Biochemist: What strikes me first about this target, an SRPBCC domain-containing protein from an Actinomycetes bacterium, is a tryptophan on a surface loop, with more tryptophans close by. The binder is a nanobody. Here are the two chains, each numbered sequentially.
Target: MSTMEALPPIRKSITVDAPVATAFETFTRGMGSWWPAGSHSIHEGRVEEVVFDEKAGGRVFERTATGEEEDWADVLAWDPPNGFTLLWRVNPERGATEVEVRFTPQGEGTRVDLEHRGWDAIGDAEGRTGYDNGWDFVLRRYSEASTSE
Starting nanobody: QVQLQESGGGLVQAGGSLRLSCAASERTISGYDVGWFRQGPGKEREFAAAIWWGGDRTYYADSVKGRFTISRDNDKNTVYLQMNSLKPDDTAVYYCAAGAGGLVGPSRVEDDYDYWGQGTQVTVSS

The predicted pose of the binder on its target:
């Protein structure tokens, strides 16, 4: 059975001035340091940390100082320092999508390729547009954090 | 570029209602978060309400929660702010703003919004 996607994956590619292992760590373990959680989270200013469980079967979630947790994703694949795949489920009523991020050496730095897919399966053109724009904003913050100056 | 135009402001007695509209042009509002901000006399501009690009997550300032309702109609390229049980303290210029969509929910921070309307005056008399 063949499938034609009317809503193709979102694809972003950036280059950061850091070795692969560092770029991977910044994106994952370091997510709380660059993610704009004060304005782009469920609990906003109450968010104390963003947690990335570093294993397949783990979660990506926010936690407040008083212990409230809100899930963003499940970790489907964990391949450090080369990449990971998430089941992105911030809005379960709209369905879940997949985010894959790959880290490849490029000169003395790292090319980071992000693919956010599954839009056609859940029929969510508005979601695709929103996330396409949102990833540009978030990846700029990541890129700035990866500049160790 | 998204161009935004507010309408629906005016003079209303305390306890009354108004519905503000924020009509977008040049580009669809689909895929943008939309927020309403207001600036009362002698005050700094403050957050009132926001709606996520998908419409399924909304935030309200404590001062308006339960009285204001934000909604969007992407087919009409418009966002609405229904304001009920209005108080004199609600007197302000109301601005709608649009910004790149949040990945988890809409922003309450005005610096995250790139496109702004010119504002519409709401005056609530006692």
């Amino acid at each position: 059975m063949s499938t034609m996607e009317a809503l193709p994956p979102i694809r972003k590619s950036i280059t950061v001035d850091a070795p692969v292992a560092t770029a991977f760590e910044t994106f994952t373990r370091g997510m709380g340091s660059w993610w704009p959680a004060g304005s782009h989270s469920i609990h906003e200013g109450r968010v104390e940390e963003v947690v990335f469980d570093e294993k397949a079967g783990g979660r990506v979630f926010e936690r407040t100082a008083t212990g409230e947790e809100e899930d963003w994703a499940d970790v489907l694949a964990w391949d450090p320092p080369n990449g990971f795949t998430l089941l992105w489920r911030v809005n379960p009523e709209r369905g879940a999508t997949e985010v894959e991020v790959r880290f490849t050496p490029q000169g003395e730095g790292t090319r980071v390729d992000l693919e956010h897919r599954g839009w056609d399966a859940i029929g969510d053109a508005e979601g695709r547009t929103g996330y396409d724009n949102g990833w540009d904003f978030v990846l700029r913050r990541y890129s700035e954090a990866s500049t160790s100056e | 570029q998204v161009q935004l135009q507010e309408s629906g402001g005016g003079l209303v007695q305390a306890g009354g209602s108004l519905r503000l509209s924020c009509a977008a042009s040049e580009r669809t509002i689909s895929g943008y978060d939309v927020g309403w901000f207001r600036q009362g006399p002698g005050k700094e501009r403050e957050f009132a309400a926001a709606i996520w690009w998908g419409g399924d997550r909304t935030y309200y300032a404590d001062s308006v929660k339960g009285r204001f309702t934000i909604s969007r109609d992407n087919d009409k390229n418009t966002v609405y702010l229904q304001m009920n049980s209005l108080k004199p303290d609600d007197t302000a210029v109301y601005y709608c703003a649009a910004g790149a969509g949040g990945l988890v929910g809409p922003s309450r921070v005005e610096d995250d919004y790139d496109y702004w309307g010119q504002g519409t005056q709401v005056t609530v008399s006692s």
How does the nanobody meet that tryptophan?

Structural biologist: That is the target's W35, and the binder's L103, in CDR3, packs on it along with Y131, G134, W135 and V138. CDR3 also places V104 near the target's W72 and V90, while in CDR2 the binder's W53 packs on R94, E126, G127, G130 and Y131. All structures and outcomes here are computed, not measured, so read every effect on binding as a prediction.

Biochemist: Trial 1 is G54W/R108W. In CDR2, G54 offers only a backbone hydrogen bond to the target's R94. In CDR3, R108 packs on E44 and forms a salt bridge with it. What happens when both become tryptophan?

Structural biologist: The pair is predicted to stabilize the complex, so both edits enter the template. W54 now packs on the target's V90, N91, R94, W119, D124, G127 and Y131, with hydrogen bonds to N91 (from its backbone) and D124. W108 spreads over A37, G38, S41, E44 and G45. The likely gain is the large aromatic surface, though the trial doesn't separate the two edits.

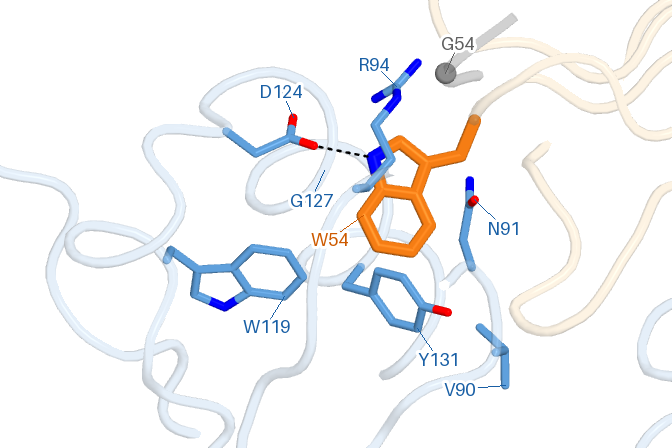
The G54W edit, with the old side chain in gray, the new one in orange and target residues, including R94, W119 and D124, in blue. Here and below, any dashes link polar atoms that lie close in one sampled model; only those that persist from model to model count as bonds in the text.

Biochemist: Trial 2 is Y59R/L103R/W108F. The binder's Y59, at the end of CDR2, hydrogen-bonds to the backbone of S41 and I42 and packs on I42 and E44. L103 has the W35 contacts you described, and W108 has its new loop contacts. Where does this land?

Structural biologist: It is predicted to leave stability about unchanged, and the template stays as it was. R59 hydrogen-bonds to S41 and to the backbone of H43, R103 packs only on H40, and F108 only on G38. So much packing disappears that the contacts don't explain the level result.

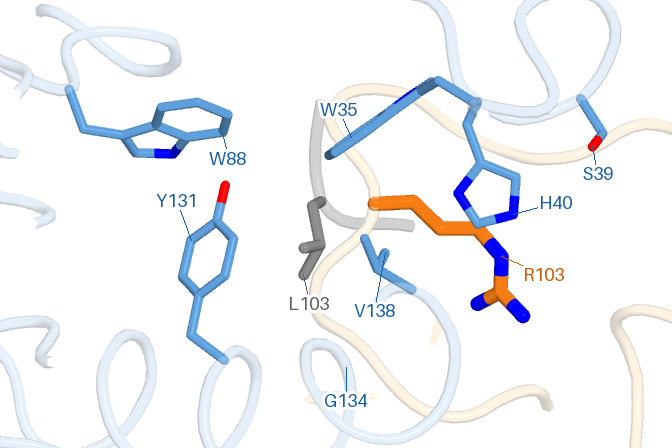
The L103R edit beside target residues including W35, H40, Y131 and V138.

Biochemist: Trial 3 is P106Y/W108K, both in CDR3. P106 just grazes the target's G38, and W108 still covers A37 to G45. Does a tyrosine beside a lysine suit this loop?

Structural biologist: Together they are predicted to destabilize the complex, so the template keeps P106 and W108. Y106 does gain packing and a hydrogen bond at the target's E44, but K108 only skims E44 and G45. One plausible reason is that charged lysine is a poor stand-in for a broad nonpolar side chain here.

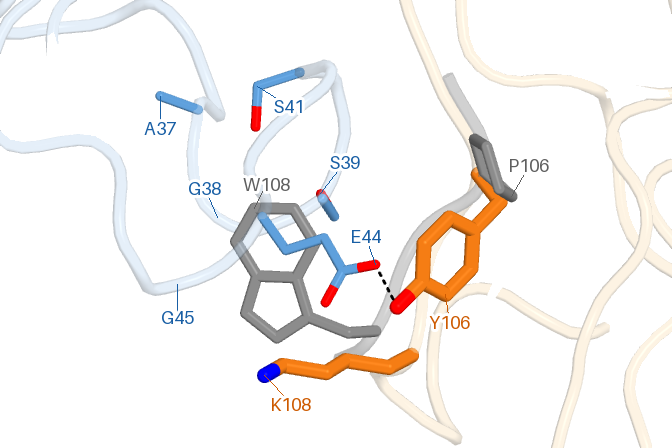
The P106Y and W108K edits near target residues A37, G38, S39, S41, E44 and G45.

Biochemist: Trial 4 is G31Y/V109A/D114E. G31, in CDR1, lightly touches the target's E126. V109 packs on G38, and D114 has no steady target contact; both sit in CDR3. What do the three do together?

Structural biologist: They are predicted to stabilize the complex, and all three join the template. Y31 packs on the target's E126 and T129, whereas A109 and E114 make no steady contact. The added aromatic surface at 31 is the visible gain, but no trial isolates it from its partners.

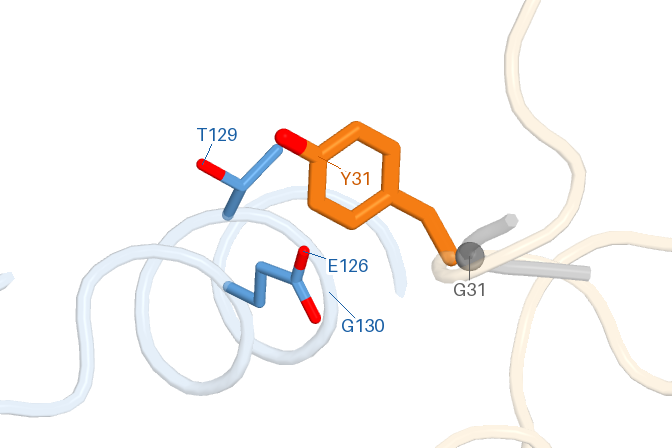
The G31Y edit beside target residues E126, T129 and G130.

Biochemist: Trial 5 is a single edit, Y59V. In this template Y59 hydrogen-bonds to S41, side chain and backbone, and packs on I42, H43 and E44. How much does the complex depend on that?

Structural biologist: Little, it seems: the edit is predicted to be neutral, and Y59 stays in the template. V59 only brushes the target's E44, so the polar contacts tyrosine makes at this edge probably contribute modestly.

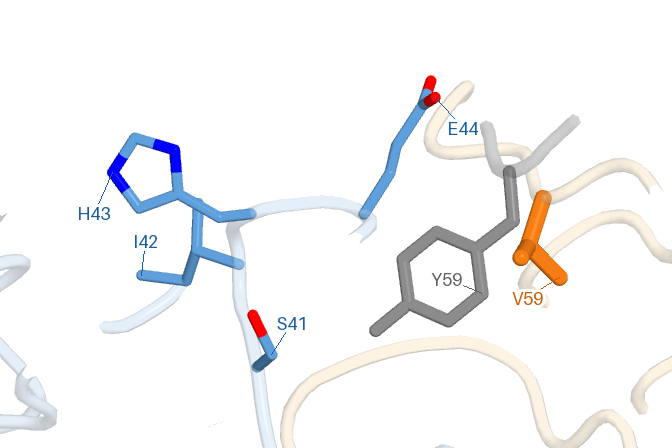
The Y59V edit near target residues S41, I42, H43 and E44.

Biochemist: Trial 6 is V104L, also alone. V104, in CDR3, packs on the target's H40, S41, W72, W88 and V90. What does one more carbon do?

Structural biologist: It is predicted to destabilize the complex, so V104 remains. L104 keeps every one of those contacts and adds W35. The contact list alone doesn't show a loss; perhaps the bulkier side chain fits less comfortably among the tryptophans.

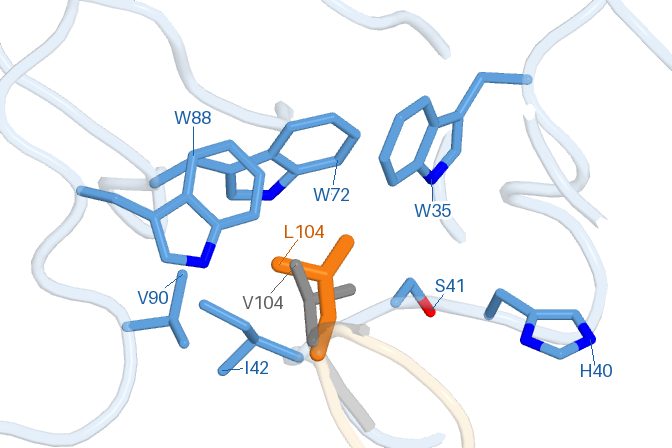
The V104L edit among target residues W35, H40, S41, I42, W72, W88 and V90.

Biochemist: Trial 7 is R57P/T58Y/G102L. In CDR2, R57 packs on the target's I42 and hydrogen-bonds to the backbone of V90, while T58 skirts E44. G102, in CDR3, lightly touches H40. And the result?

Structural biologist: The trio is predicted to strongly destabilize the complex, and the template is unchanged. The model can't settle on how this variant sits, so its new contacts can't be read. Proline can't supply arginine's charged, hydrogen-bonding side chain, which may matter, but the three edits can't be told apart.

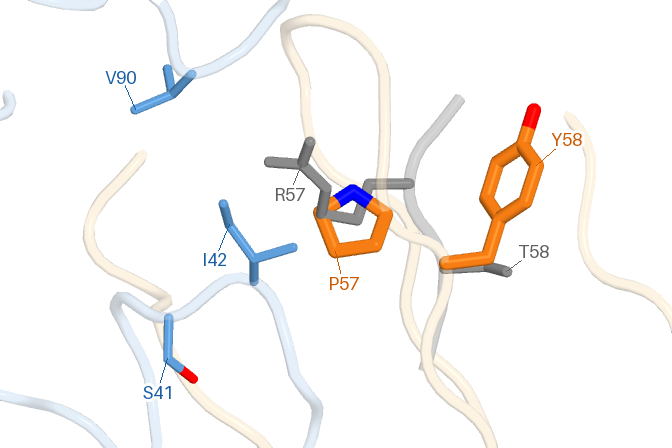
The R57P and T58Y edits laid onto the earlier design's pose, near target residues S41, I42 and V90.

Biochemist: Trial 8 is Y31G/W54S/D112E. Y31 packs on E126 and T129, W54 has its wide contacts from V90 to Y131, and D112, in CDR3, hydrogen-bonds to the target's S39. What do the replacements do?

Structural biologist: As a set they are predicted to destabilize the complex, so none is kept. G31 grazes the target's E126, T129 and G130, and S54 reaches only R94. E112 hydrogen-bonds to S39 and H40 and packs on F137. The small residues at 31 and 54 give up a lot of surface, a likely cost, though the shares of the three edits remain unknown.

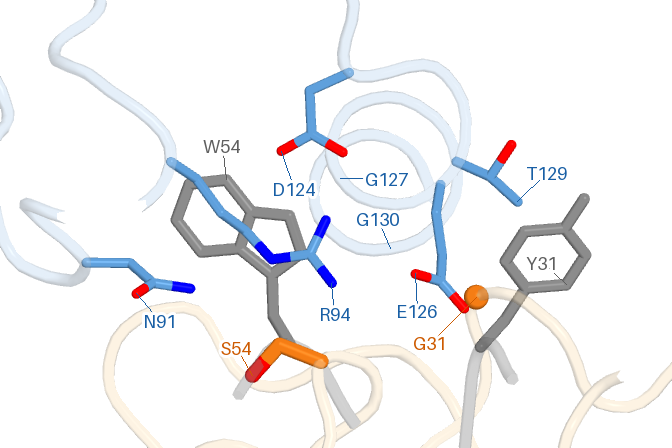
The Y31G and W54S edits near target residues including N91, R94, D124, E126 and T129.

Biochemist: Trial 9 is P106K by itself. P106 only just touches the target's S39, and acidic E44 is nearby. Does a positive charge help?

Structural biologist: The edit is predicted to strongly destabilize the complex, and P106 stays. K106 does pack on E44 and form a salt bridge with it, as its charge would suggest. The contacts therefore don't explain the penalty; they show only that this salt bridge isn't enough to offset it.

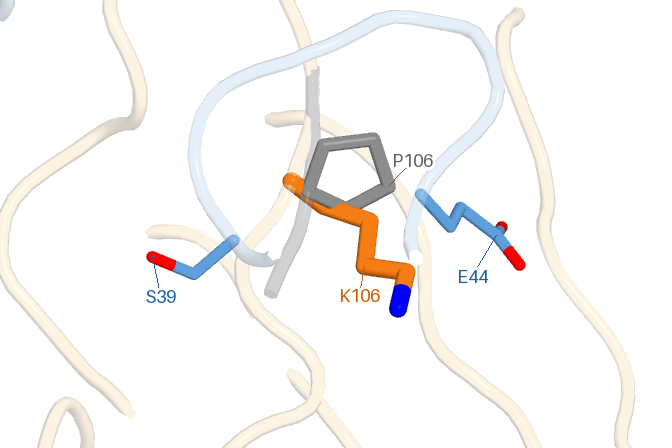
The P106K edit beside target residues S39 and E44.

Biochemist: Trial 10 is W53T/W54H/Y59R, all in CDR2. W53 packs on the target's G127, G130 and Y131, W54 on the broad patch around R94 and W119, and Y59 on I42, H43 and E44. What follows?

Structural biologist: The combination is predicted to strongly destabilize the complex, leaving the template alone. T53 hardly meets R94, H54 packs only on G127 and Y131 with a backbone hydrogen bond to R94, and R59 gains a salt bridge with E44. Lost aromatic surface at 53 and 54 is a reasonable suspect, but the edits aren't separated.

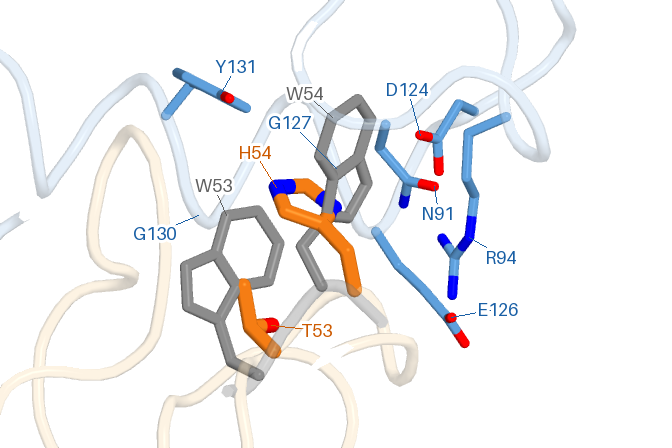
The W53T and W54H edits near target residues including R94, E126, G127, G130 and Y131.

Biochemist: Trial 11 is D33M. D33 lies in CDR1 and has no steady contact with the target. Can a residue like that matter?

Structural biologist: It can: the edit is predicted to strongly stabilize the complex, and M33 enters the template. M33 doesn't touch the target either. Elsewhere, the binder's Y31 adds G130, A100 packs on N133 and V104 reaches W35. The effect must be indirect, perhaps because a charge is replaced by a nonpolar side chain, but the contacts don't account for its size.

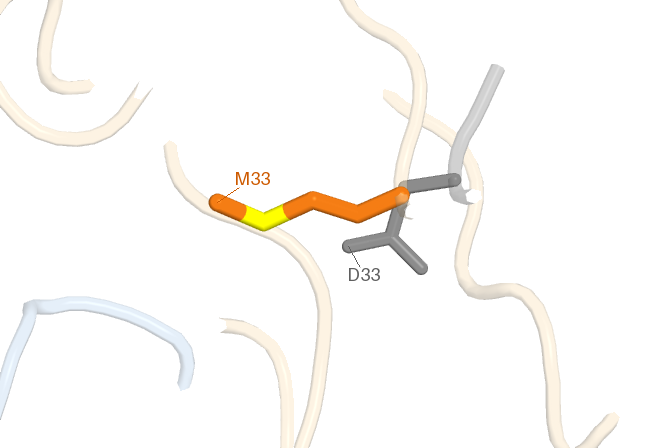
The D33M edit, with no target residue close enough to be drawn.

Biochemist: Trial 12 is Y59I/G101P/S107R. Y59 now packs on the target's H40 and hydrogen-bonds to its backbone. In CDR3, G101 lightly touches P36, G134, F137 and V138, and S107 packs on G38. How do these fare?

Structural biologist: They are predicted to strongly destabilize the complex, so the template holds. I59 barely reaches G45, yet P101 packs on the target's G130, N133 and G134, and R107 packs on G38, S39 and F137. With contacts both gained and lost, the size of the drop goes unexplained.

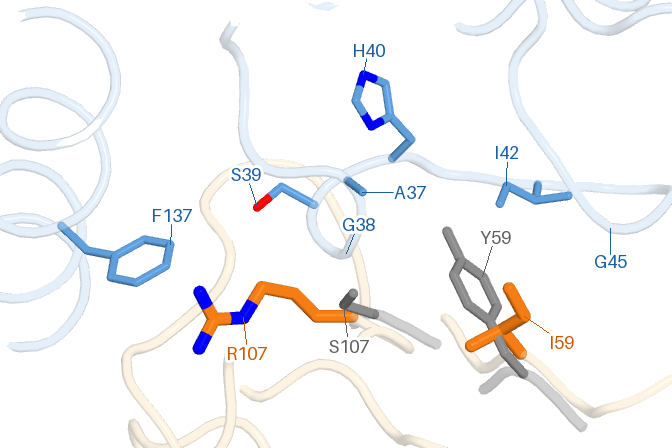
The Y59I and S107R edits near target residues including G38, S39, H40, G45 and F137.

Biochemist: Trial 13 is W54H/V104S/W108L. W54 keeps its broad patch, V104 packs on the target's W35, W72, W88 and V90, and W108 packs on A37. What do smaller side chains do at all three?

Structural biologist: The set is predicted to have no clear effect, and the template doesn't change. H54 hydrogen-bonds to R94 and D124 and packs on R94, G127 and Y131. S104 packs on W35 and W72 and hydrogen-bonds to W35, while L108 moves to S39. New polar contacts may compensate for lost packing.

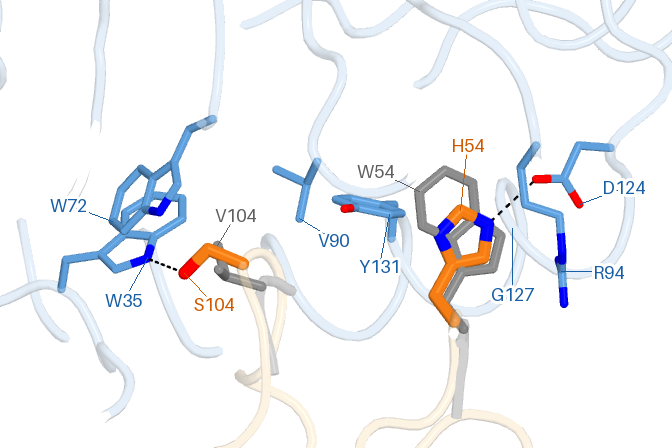
The W54H and V104S edits near target residues including W35, W72, R94 and D124.

Biochemist: Trial 14 is Y31F/V104I/S107K. Y31 packs on the target's E126, T129 and G130, V104 on its tryptophan pocket, and S107 on G38. Where does that lead?

Structural biologist: It is predicted to strongly destabilize the complex, so all three edits are dropped. F31 loses G130, I104 adds H40 and I42, and K107 adds S39. As with leucine, extra bulk at 104 may be unwelcome, but the trial doesn't isolate it.

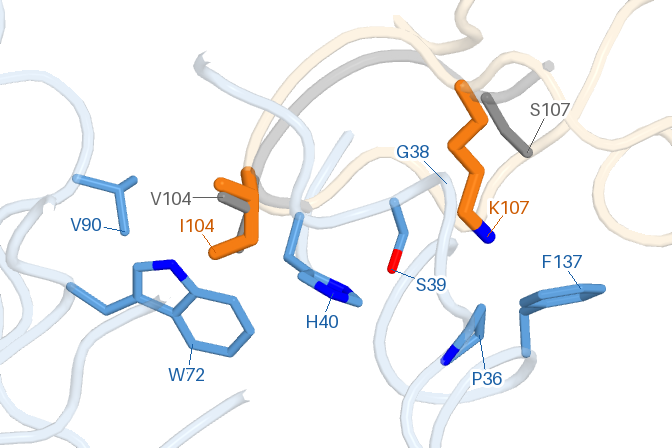
The V104I and S107K edits near target residues including G38, S39, H40, W72 and V90.

Biochemist: Trial 15 is A100S. A100, in CDR3, packs on the target's N133. Does a hydroxyl change anything?

Structural biologist: Stability is predicted to stay about level, and A100 is retained. S100 lightly touches N133, G134 and F137. The two side chains are close in size, which may be why so little changes.

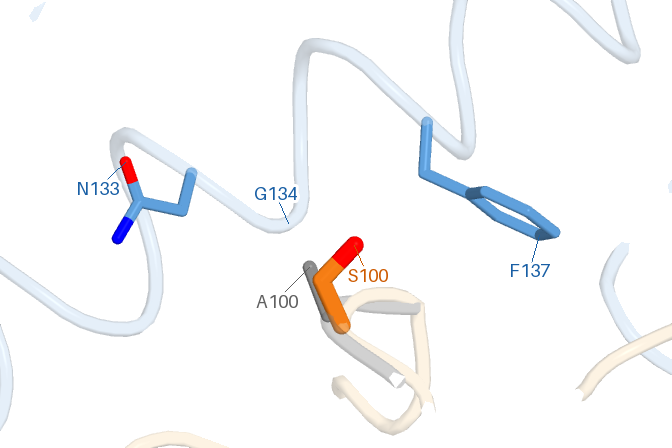
The A100S edit beside target residues N133, G134 and F137.

Biochemist: Which design is the overall best, then?

Structural biologist: The template from trial 11, carrying G31Y, D33M, G54W, R108W, V109A and D114E. It is predicted to be strongly stabilized relative to the start.
Final nanobody: QVQLQESGGGLVQAGGSLRLSCAASERTISYYMVGWFRQGPGKEREFAAAIWWWGDRTYYADSVKGRFTISRDNDKNTVYLQMNSLKPDDTAVYYCAAGAGGLVGPSWAEDDYEYWGQGTQVTVSS

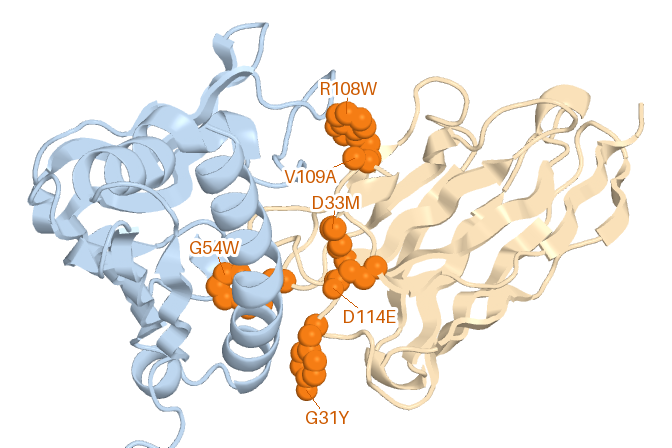
The whole final complex, with the target in pale blue, the binder in pale orange and the side chains that differ from the start as orange spheres.

Biochemist: What does this target want from a binder?

Structural biologist: The predictions favor broad aromatic side chains in CDR2: W53 over the target's G127, G130 and Y131, and W54 over R94 and W119. Histidine at 54 holds level in one combination, so tryptophan there isn't strictly required. In CDR1, they favor Y31 against E126 and T129, though always tested with other edits, and a nonpolar M33, which helps without touching the target.

In CDR3, position 104 wants a compact side chain: leucine alone is worse, and isoleucine fails in company. L103 fills the space by W35, although arginine there is tolerated in one combination. Position 108 appears to accept nonpolar W, F or L, while lysine appears only in a losing pair. P106 is best left alone, since lysine there is costly even with its salt bridge to E44. Positions 59 and 100 look forgiving, at least for Y59V and A100S.

Avoid trading away W53 and W54 together, adding bulk at 104, or chasing E44 with a new charge at 106. Be wary, too, of R57P and of a long basic residue at 107, which occur only in strongly destabilized combinations, where the blame can't be assigned.